# Fitting a minibinder to a Desulfovibrio HdeA/HdeB protein

A surface that mixes acidic and oily side chains poses an awkward problem. A binder has to cover the nonpolar patches without stranding the neighbouring carboxylates, which need either water or a polar partner. The site on this HdeA/HdeB family protein from Desulfovibrio was such a surface, with glutamates and aspartates scattered among alanines, leucines and prolines.

The target sequence: MKKLLLLCFLAFSLTGPALADEKIDPAAFICAELVALPTTPFEALQIDGYASAAIGNTVADPQIMALLLEQVYLACQTEPTEKVLTFWQEIRKTMPNTDESPWRADKTTCGDYSANEEDGSGFVIWLDGYNRQKSGKPASVLESDATLNAFLKSCADQPKTLLLDVLGKNAK

The starting 76-residue minibinder: MSEEELKREKRRFRRKMLKKILKILMKNPELRKRLANNPKDVEDFVIDFHRQAFGVFDDPDEEIYEAVHKAIKLFR

Structure prediction before any mutation:
């Protein structure tokens, strides 16, 4: 489950494969699906961003993701027809954020994103899920490479602006 | 198409097939019970669905058989 998933996120670049092929609907994911075929990091980050917005959590916390996934997986085994998001939200509420994450929907600016080279791609995926929940719309910067690149260019021009605000304006 | 792009497409199709199969299983409790009682029929069921979606000559994704078996056990 492991290092390959991490490599896919870290290798994700502006010129990489189209992100739209891995865009999912977090609200339509059911427990039998999660248990039968575990999520990729791409899918998990979209779900966690979406669930976090729903429960008022503004922190993308990579340190708790493995435990969170394990607990959701275990809960889902008992209720295969239930929505993954139901368990995800409930379990995420029980997990305190660590103090060390710089990835915050309400604070991370485009300049903060640019200065941090390793973890930013995962936060963009998480934040796209967060934004879809907040807006109530399926509009996404993950819709195509062109949309993602336009968002990143716009962010580079606005280092003091929240990453979330620029993402929301570029989502299609 | 690169090797990595092909792997991503294969994972995407596997997810898409599983979602559709699970929708069928959720709506058809008698089918669920039959497949649970007759696990040997699961591969034929998946192959028939695969042919409907993609045609006769594509190899089935081996991980989809394992996923469908696992899902059927979950539904009981």
């Amino acid at each position: 489950m492991k290092k390959l998933l991490l490599l896919c996120f870290l290798a994700f670049s502006l010129t990489g494969p189209a992100l739209a092929d891995e865009k999912i609907d977090p609200a339509a994911f059911i427990c039998a699906e999660l248990v039968a075929l575990p999520t990729t990091p791409f899918e998990a980050l979209q779900i966690d961003g979406y669930a976090s917005a729903a429960i008022g959590n503004t922190v993308a916390d990579p340190q708790i993701m493995a435990l969170l996934l394990e607990q959701v997986y275990l809960a889902c085994q008992t209720e295969p027809t239930e929505k993954v998001l139901t368990f995800w939200q409930e379990i995420r509420k029980t997990m305190p954020n660590t103090d060390e994450s710089p990835w915050r929907a309400d604070k991370t600016t485009c300049g903060d994103y640019s200065a941090n080279e390793e973890d930013g791609s995962g936060f963009v995926i998480w934040l796209d899920g967060y934004n879809r929940q907040k807006s109530g719309k399926p509009a996404s910067v993950l819709e195509s490479d062109a949309t993602l690149n336009a968002f990143l260019k716009s962010c580079a021009d606005q280092p003091k602006t929240l990453l979330l605000d620029v993402l929301g304006k570029n989502a299609k | 198409m690169s090797e990595e792009e092909l792997k991503r497409e294969k994972r995407r199709f596997r997810r898409k097939m599983l979602k559709k199969i699970l929708k069928i299983l959720m709506k058809n409790p008698e089918l669920r019970k039959r497949l649970a009682n007759n696990p040997k029929d699961v591969e034929d069921f998946v192959i028939d669905f695969h042919r409907q979606a993609f045609g006769v000559f594509d190899d089935p994704d081996e991980e989809i058989y394992e996923a469908v078996h696992k899902a059927i056990k979950l539904f009981r």

The binder met the target through helices 1 and 4. A script chose changes to the binder, making each mutant from the best design so far, the parent. Every structure and binding effect here, however believable, was predicted rather than measured.

## 1. Positions 4, 19 and 22

Changing glutamate 4 to glutamine, lysine 19 to methionine and leucine 22 to asparagine put the first mutant far behind in the prediction, with no reliable pose. Glu4 had no steady contact, but Lys19 had formed a salt bridge with the target's Glu33, and Leu22 had rested against the target's Ile30, Ala32 and Glu33. Removing that charge and putting an amide on a largely oily patch were both plausible costs.

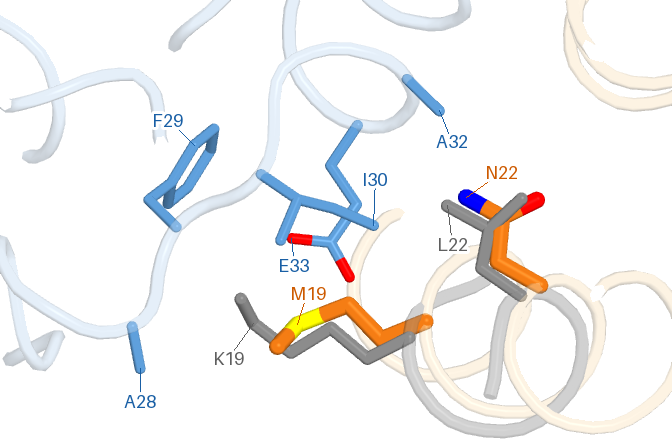
Leucine 22 to asparagine and lysine 19 to methionine, with old side chains gray, new ones orange and target residues, including Ile30, Ala32 and Glu33, blue. Only one of the repeated predictions is pictured each time, with dashes for its possible hydrogen bonds; some don't hold up in repeat predictions, and the text doesn't count them.

## 2. Positions 8, 11 and 22

With arginine 8 to valine, arginine 11 to tyrosine and leucine 22 to lysine, the prediction fell far behind the parent and gave no dependable placement. Both arginines had reached the target's Glu22, Arg11 through a salt bridge. The mutant probably suffered from removing positive charge near that acid, adding it beside nonpolar residues, or both.

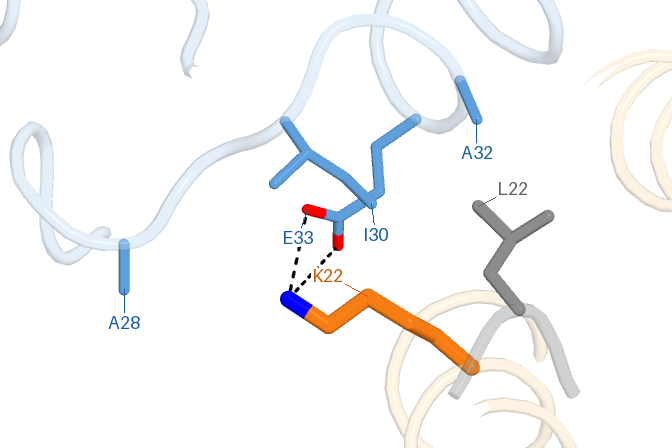
Leucine 22 to lysine near the target's Ile30, Ala32 and Glu33.

## 3. Positions 67 and 74

Alanine 67 to valine and leucine 74 to alanine, both in helix 4, came out ahead in the prediction and made the new parent. Val67 lost steady contact with the target's Ala36, while Ala74 kept the target's Ala32 and Val35 but gave up Gln77 and Pro80.

On helix 1, Arg11 switched its salt bridge from the target's Glu22 to Glu43, met Leu37 and took over Arg15's hydrogen bond to the Pro38 backbone. A smaller residue at 74 may have let the binder settle differently, though neither change was tested alone.

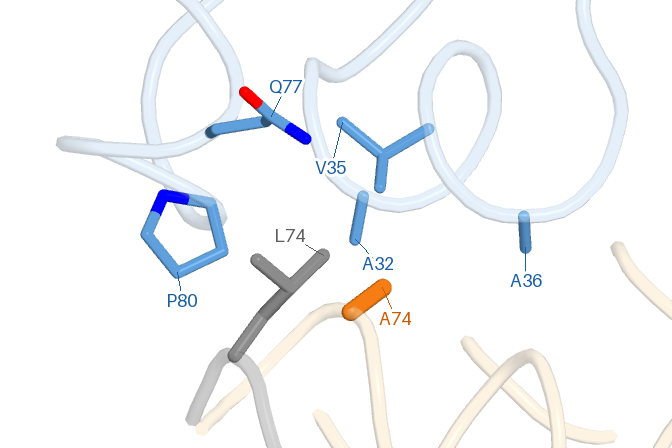
Leucine 74 to alanine beside the target's Ala32, Val35, Gln77 and Pro80.

## 4. Position 21

On its own, isoleucine 21 to phenylalanine came out behind in the prediction. Neither side chain steadily touched the target. Elsewhere, Ala74 lost the target's Val35, Val67 reached its Leu37, and Arg15 regained the hydrogen bond to its Pro38. These mixed shifts did not explain the setback.

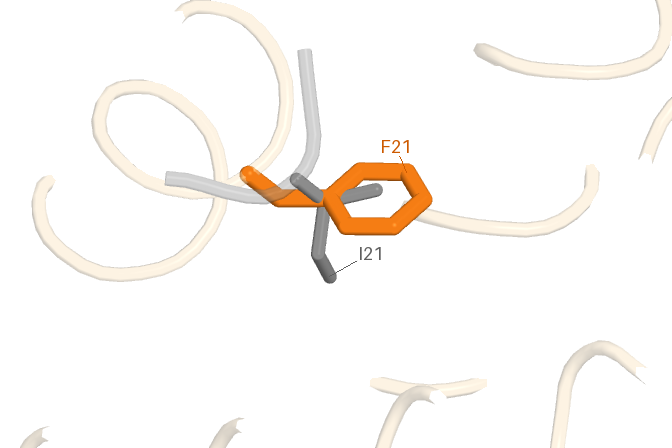
Isoleucine 21 to phenylalanine, with no target residue near enough to draw.

## 5. Positions 8, 15 and 18

The mutant carrying arginine 8 to proline, arginine 15 to glutamine and leucine 18 to isoleucine landed far behind in the prediction, its pose uncertain. Arg15 had bridged the target's Glu33 and Glu43, lain against Phe29 and Leu37, and hydrogen-bonded to the Leu37 backbone. Neutral glutamine could not form those salt bridges. Proline could also have disrupted helix 1, so the blame was not separable.

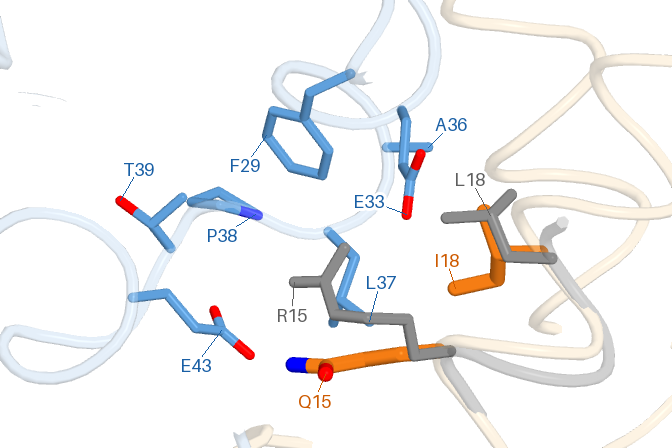
Arginine 15 to glutamine and leucine 18 to isoleucine, laid onto the parent's pose near the target's Glu33, Leu37 and Glu43.

## 6. Positions 8, 15 and 70

Arginine 8 to histidine, arginine 15 to serine and lysine 70 to tyrosine came out far behind in the prediction. No convincing complex emerged. Arg8 had only grazed the target and Lys70 had leaned on its Ala36, leaving Arg15 as the likeliest loss. Serine had neither the reach nor the charge to serve the target's glutamates.

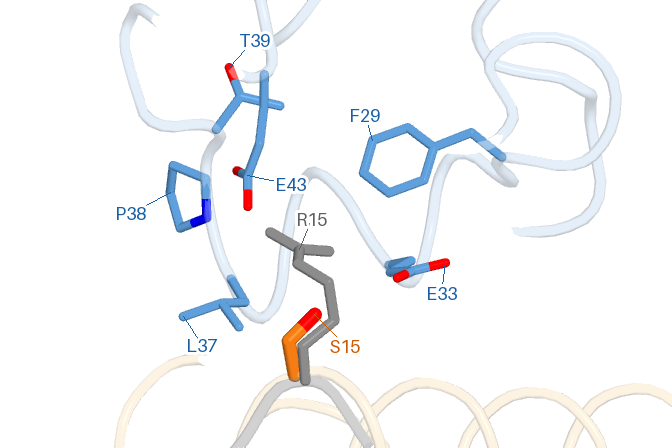
Arginine 15 to serine, laid onto the parent's pose near the target's Glu33 and Glu43.

## 7. Positions 8, 15 and 19

Combining arginine 8 to histidine, arginine 15 to glutamate and lysine 19 to arginine left the mutant far behind in the prediction. The pose shifted, and His8 made no steady contact. Glu15 kept only the target's Leu37, while Arg19 took over the salt bridges to the target's Glu33 and Glu43. Arg11 lost its hold on the target's Leu37, Pro38 and Thr40. Supplying the positive charge from one helical turn away apparently did not preserve the surrounding fit.

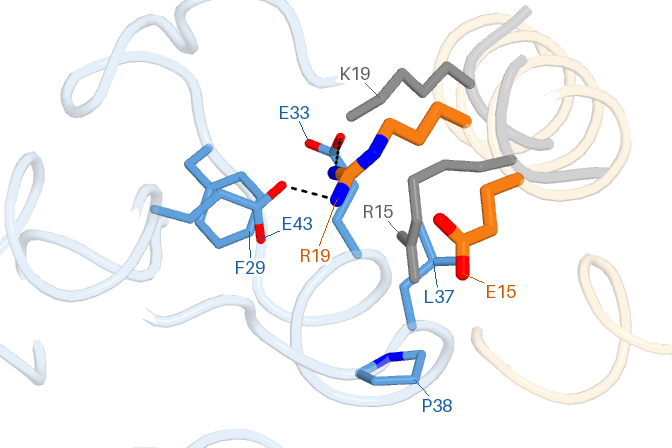
Arginine 15 to glutamate and lysine 19 to arginine near the target's Glu33, Leu37 and Glu43, with the parent laid onto the new pose.

## 8. Positions 5, 8 and 15

Glutamate 5 to valine, arginine 8 to threonine and arginine 15 to serine finished far behind in the prediction, without a trustworthy pose. Glu5 and Arg8 had made little or no contact in the parent, so suspicion again fell on the loss of Arg15's salt bridges. Valine and threonine, both poor helix formers, may have added to the cost.

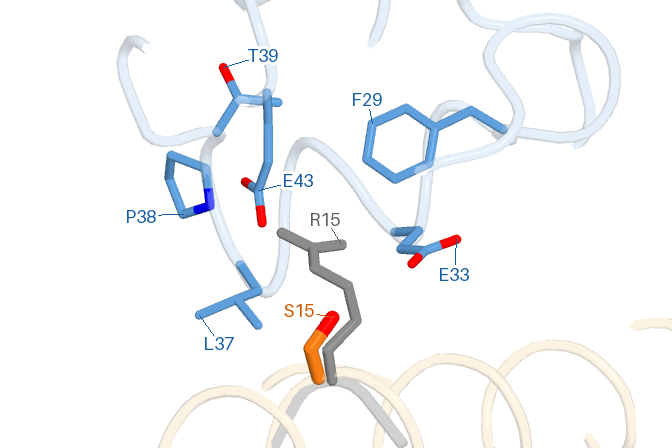
Arginine 15 to serine, overlaid on the parent's pose beside the target's Glu33, Leu37 and Glu43.

## 9. Positions 71 and 75

For alanine 71 to isoleucine with phenylalanine 75 to methionine, the prediction came out far behind and the binder's placement was unresolved. Ala71 had just brushed the target's Ala36, and Phe75 had covered the target's Ala32, Pro80 and Thr81. Both replacements were nonpolar, which suggested a problem of shape, perhaps a branched isoleucine where only a methyl group fitted.

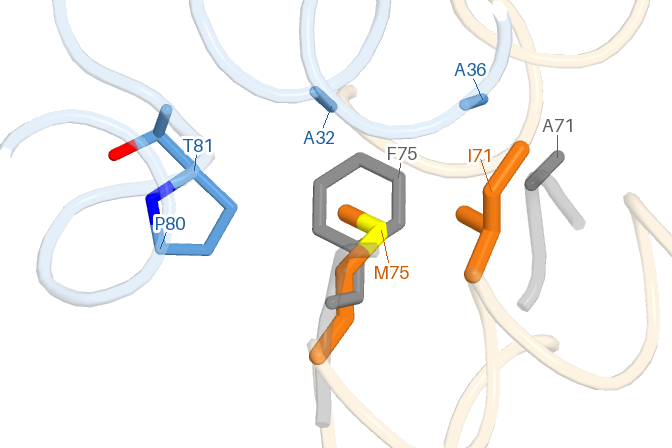
Phenylalanine 75 to methionine and alanine 71 to isoleucine, laid onto the parent's pose by the target's Ala32, Ala36 and Pro80.

## 10. Positions 8, 18 and 70

Arginine 8 to histidine, leucine 18 to isoleucine and lysine 70 to arginine sent this mutant far behind in the prediction, with no credible pose. Leu18 had the broadest contact of the changed residues, against the target's Glu33, Ala36 and Leu37. Isoleucine matches leucine in size but branches nearer the backbone, which may have spoiled that fit.

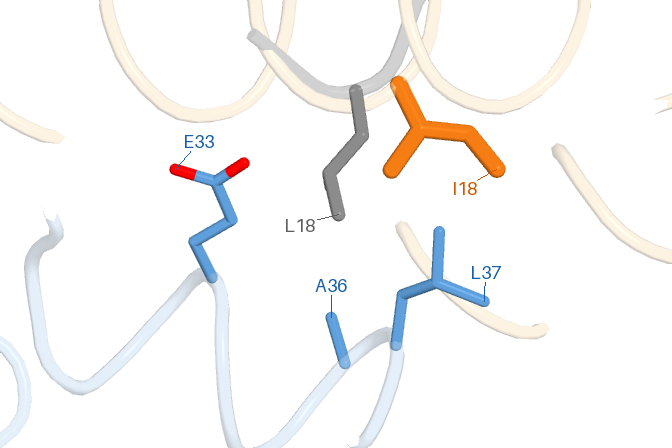
Leucine 18 to isoleucine, laid onto the parent's pose against the target's Glu33, Ala36 and Leu37.

## 11. Positions 5, 22 and 26

After glutamate 5 to aspartate, leucine 22 to phenylalanine and methionine 26 to isoleucine, the design stood far behind in the prediction. Position 5 stayed out of steady contact. Phe22 added the target's Ile30 and Ala36, while Ile26 kept the target's Ile30 but lost Thr81.

Meanwhile, Arg15 lost its salt bridge to the target's Glu33, and Leu18 and Lys19 stopped pressing against that residue. The larger ring may have gained its own contacts at its neighbours' expense.

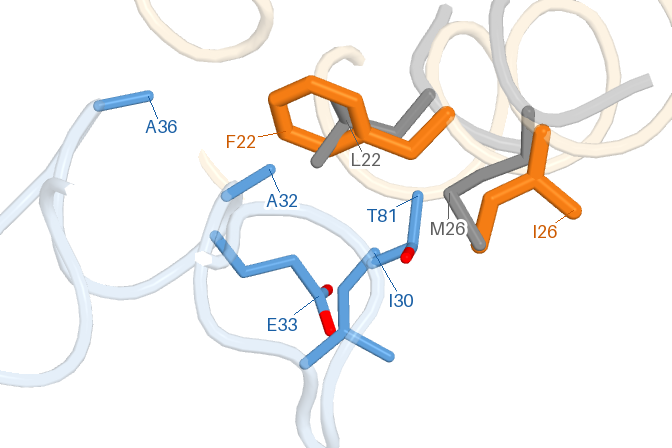
Leucine 22 to phenylalanine and methionine 26 to isoleucine near the target's Ile30, Ala32 and Glu33.

## 12. Positions 54, 70 and 75

Phenylalanine 54 to methionine, lysine 70 to arginine and phenylalanine 75 to leucine came out ahead in the prediction, and all were carried forward. Position 54, in helix 3, had no steady target contact either way. Arg70 still rested on the target's Ala36 but added a hydrogen bond to its backbone, a job suited to the long guanidinium side chain. Leu75 kept only the target's Ala32.

Val67 also reached the target's Ala36 and Leu37, and Lys19 hydrogen-bonded to the target's Ala28 backbone. Arg70 could not take sole credit, and it had appeared in mutant 10 too.

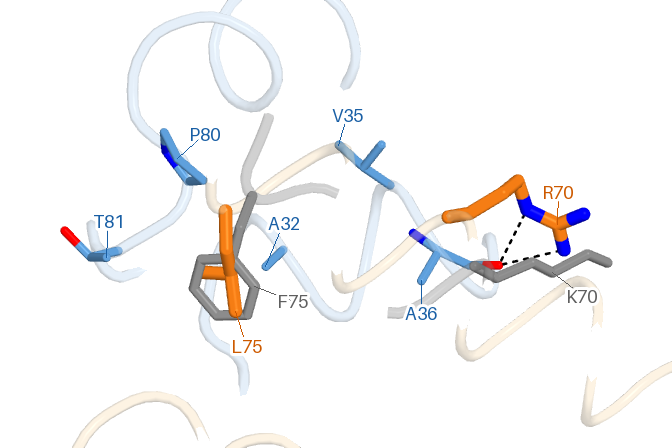
Phenylalanine 75 to leucine and lysine 70 to arginine beside the target's Ala32, Ala36 and Pro80.

## 13. Positions 14, 15 and 70

With arginine 14 to asparagine, arginine 15 to leucine and arginine 70 to tyrosine, the mutant dropped far behind in the prediction and had no dependable pose. Leucine could mimic the oily stem of Arg15, but not its salt bridges or its hydrogen bonds to the target's Leu37 and Pro38 backbone. Replacing Arg70 also removed the side chain that had bonded to the target's Ala36.

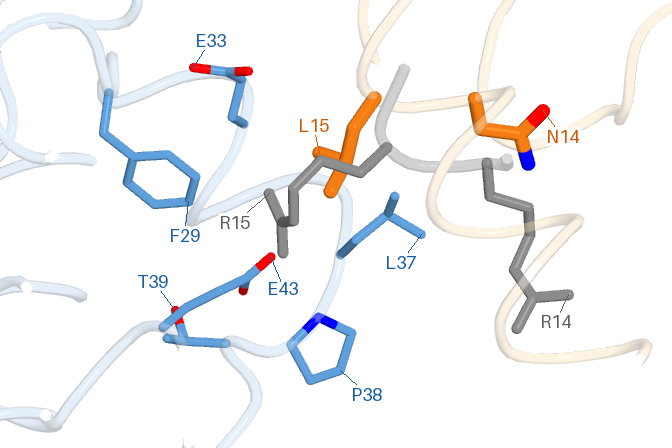
Arginine 15 to leucine and arginine 14 to asparagine near the target's Glu33, Leu37 and Glu43.

## 14. Positions 14, 42 and 45

Arginine 14 to glutamate, valine 42 to leucine and phenylalanine 45 to glutamate came out far behind in the prediction. Glu14 only skimmed the target's Leu37, as arginine had, and the helix 3 positions made no steady target contact. Arg11 lost its salt bridge to the target's Glu43, while Arg12 gained one to the target's Glu22. Added negative charge may have been unwelcome near this acidic site, or losing Phe45 may have unsettled the binder's fold.

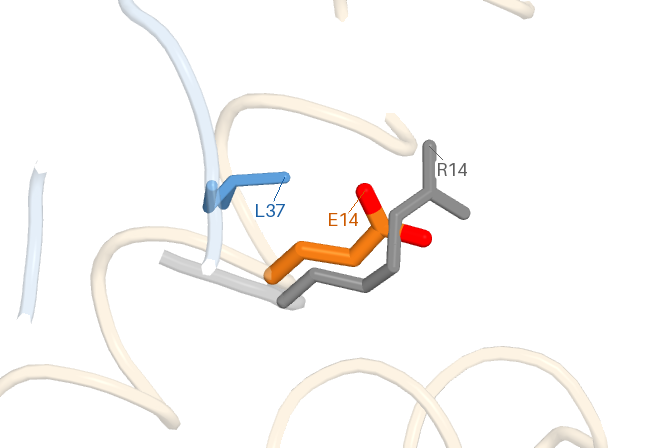
Arginine 14 to glutamate next to the target's Leu37.

## 15. Position 14

Arginine 14 to methionine, made alone, moved ahead in the prediction and became the parent. Where arginine had hardly reached the target's Leu37, methionine settled against it, and no other contacts changed. A flexible, nonpolar side chain probably suited that leucine better than a charged one. Here the gain could be assigned to a single change.

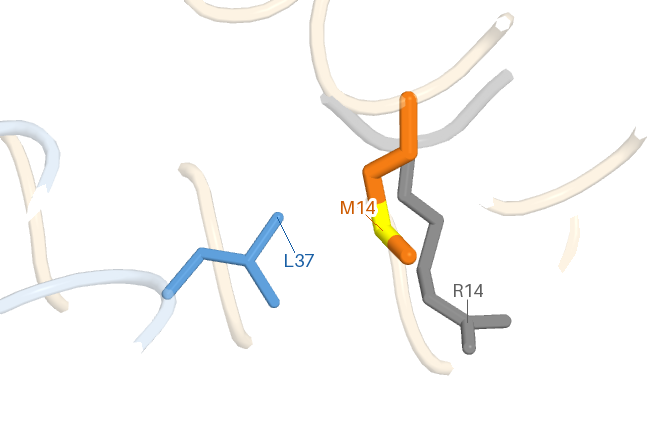
Arginine 14 to methionine next to the target's Leu37.

## 16. Positions 8, 15 and 18

Changing arginine 8 to asparagine, arginine 15 to asparagine and leucine 18 to tyrosine left the prediction far behind, with the pose in doubt. Arg8 had touched the target's Ala18 and Glu22. Asparagine at 15 was too short and neutral to replace the salt bridges, and tyrosine may have crowded the space Leu18 filled beside the target's Glu33 and Leu37.

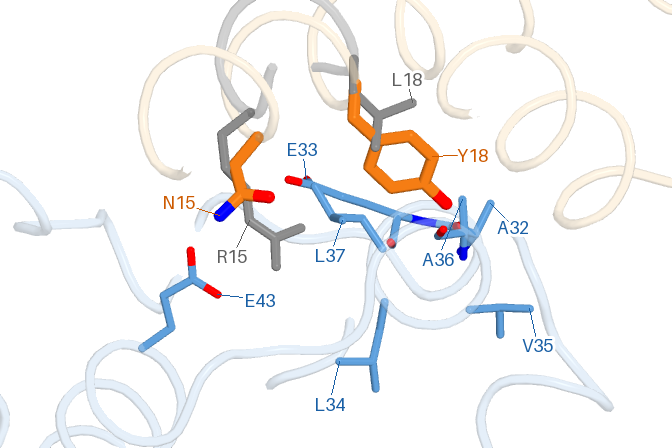
Arginine 15 to asparagine and leucine 18 to tyrosine, laid onto the parent's pose near the target's Glu33, Leu37 and Glu43.

## 17. Positions 6, 8 and 21

Leucine 6 to lysine, arginine 8 to glutamate and isoleucine 21 to phenylalanine together came out ahead in the prediction, giving a new parent. Positions 6 and 21 made no steady target contact before or after. The pose shifted, and position 8 left the target's Ala18 and Glu22 to brush Phe12 and Thr15.

Arg12 traded its salt bridge with the target's Asp21 for hydrogen bonds to Thr15 and the Gly16 backbone, plus contact with Ala18. Arg15 lost the target's Phe29 and its hydrogen bond to Leu37. The new grip of Arg12 may have outweighed those losses. Phe21 alone had fallen behind in mutant 4, so its effect either depended on context or was offset here.

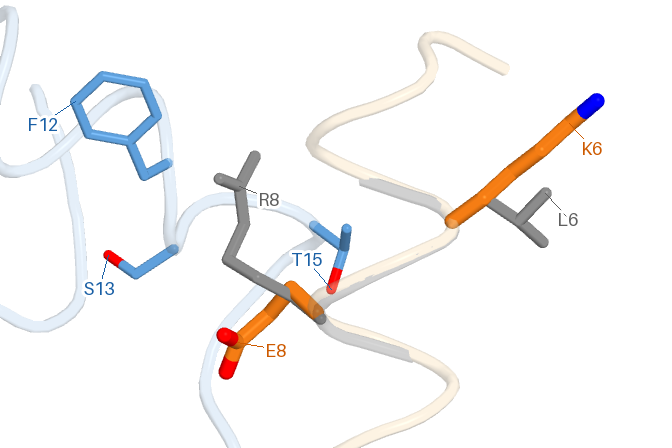
Arginine 8 to glutamate and leucine 6 to lysine near the target's Phe12 and Thr15, with the parent laid onto the new pose.

## 18. Positions 11, 12 and 18

Arginine 11 to isoleucine, arginine 12 to asparagine and leucine 18 to methionine came out far behind in the prediction, yielding no reliable complex. Isoleucine could make neither Arg11's salt bridge to the target's Glu43 nor its hydrogen bond to the Pro38 backbone. Asparagine probably lacked the reach to replace Arg12 at the target's Thr15 and Gly16, and methionine may have fitted less snugly than Leu18.

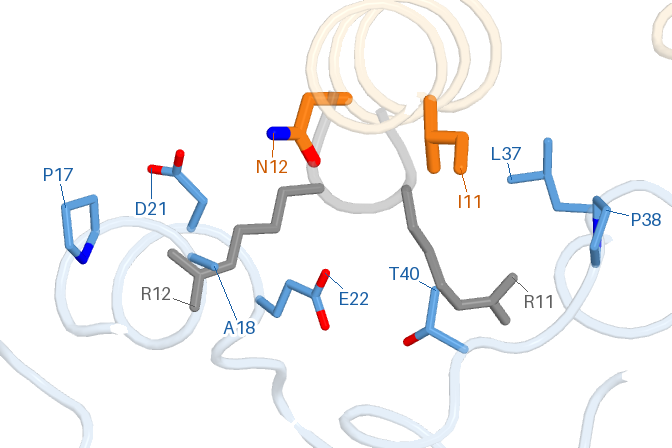
Arginine 12 to asparagine and arginine 11 to isoleucine near the target's Ala18, Glu22, Leu37 and Pro38.

## The final design

The best design overall was mutant 17, which also inherited the changes of mutants 3, 12 and 15. It came out far ahead of the start in the prediction, with a confidently modelled interface.

Its sequence: MSEEEKKEEKRRFMRKMLKKFLKILMKNPELRKRLANNPKDVEDFVIDFHRQAMGVFDDPDEEIYEVVHRAIKALR

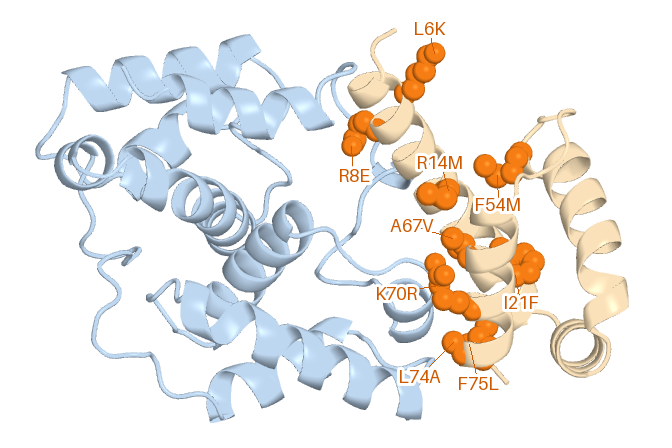
The final complex, with the target pale blue, the binder pale orange and side chains that differ from the start as orange spheres.

## What the target wanted

The predictions favored long, positive side chains along helix 1. Arg15 paired with the target's Glu33 and Glu43, Arg11 with its Glu43 and Pro38 backbone, and Arg12 with its Thr15 and Gly16 loop, while Lys19 lay against its Asp21 and Glu33. Every mutant lacking Arg15 fell far behind, though always with other changes. Arginine at 8 proved dispensable.

Beside those charges, the predictions favored nonpolar residues of moderate size: Met14 and Leu18 on the target's Leu37, Leu22 on its Ala32, and Met26 on its Ile30. On helix 4, the favored set was Val67 and Arg70 at the target's Ala36, with compact Ala74 and Leu75 over its Ala32.

The changes to avoid, on mostly combined evidence, were removing the positive charge at 11 or 15, reshaping Leu18, putting polar or aromatic residues at 22, enlarging Ala71 and placing tyrosine at 70. A new contact seemed worthwhile only when the network around the target's Glu33, Leu37 and Glu43 survived it.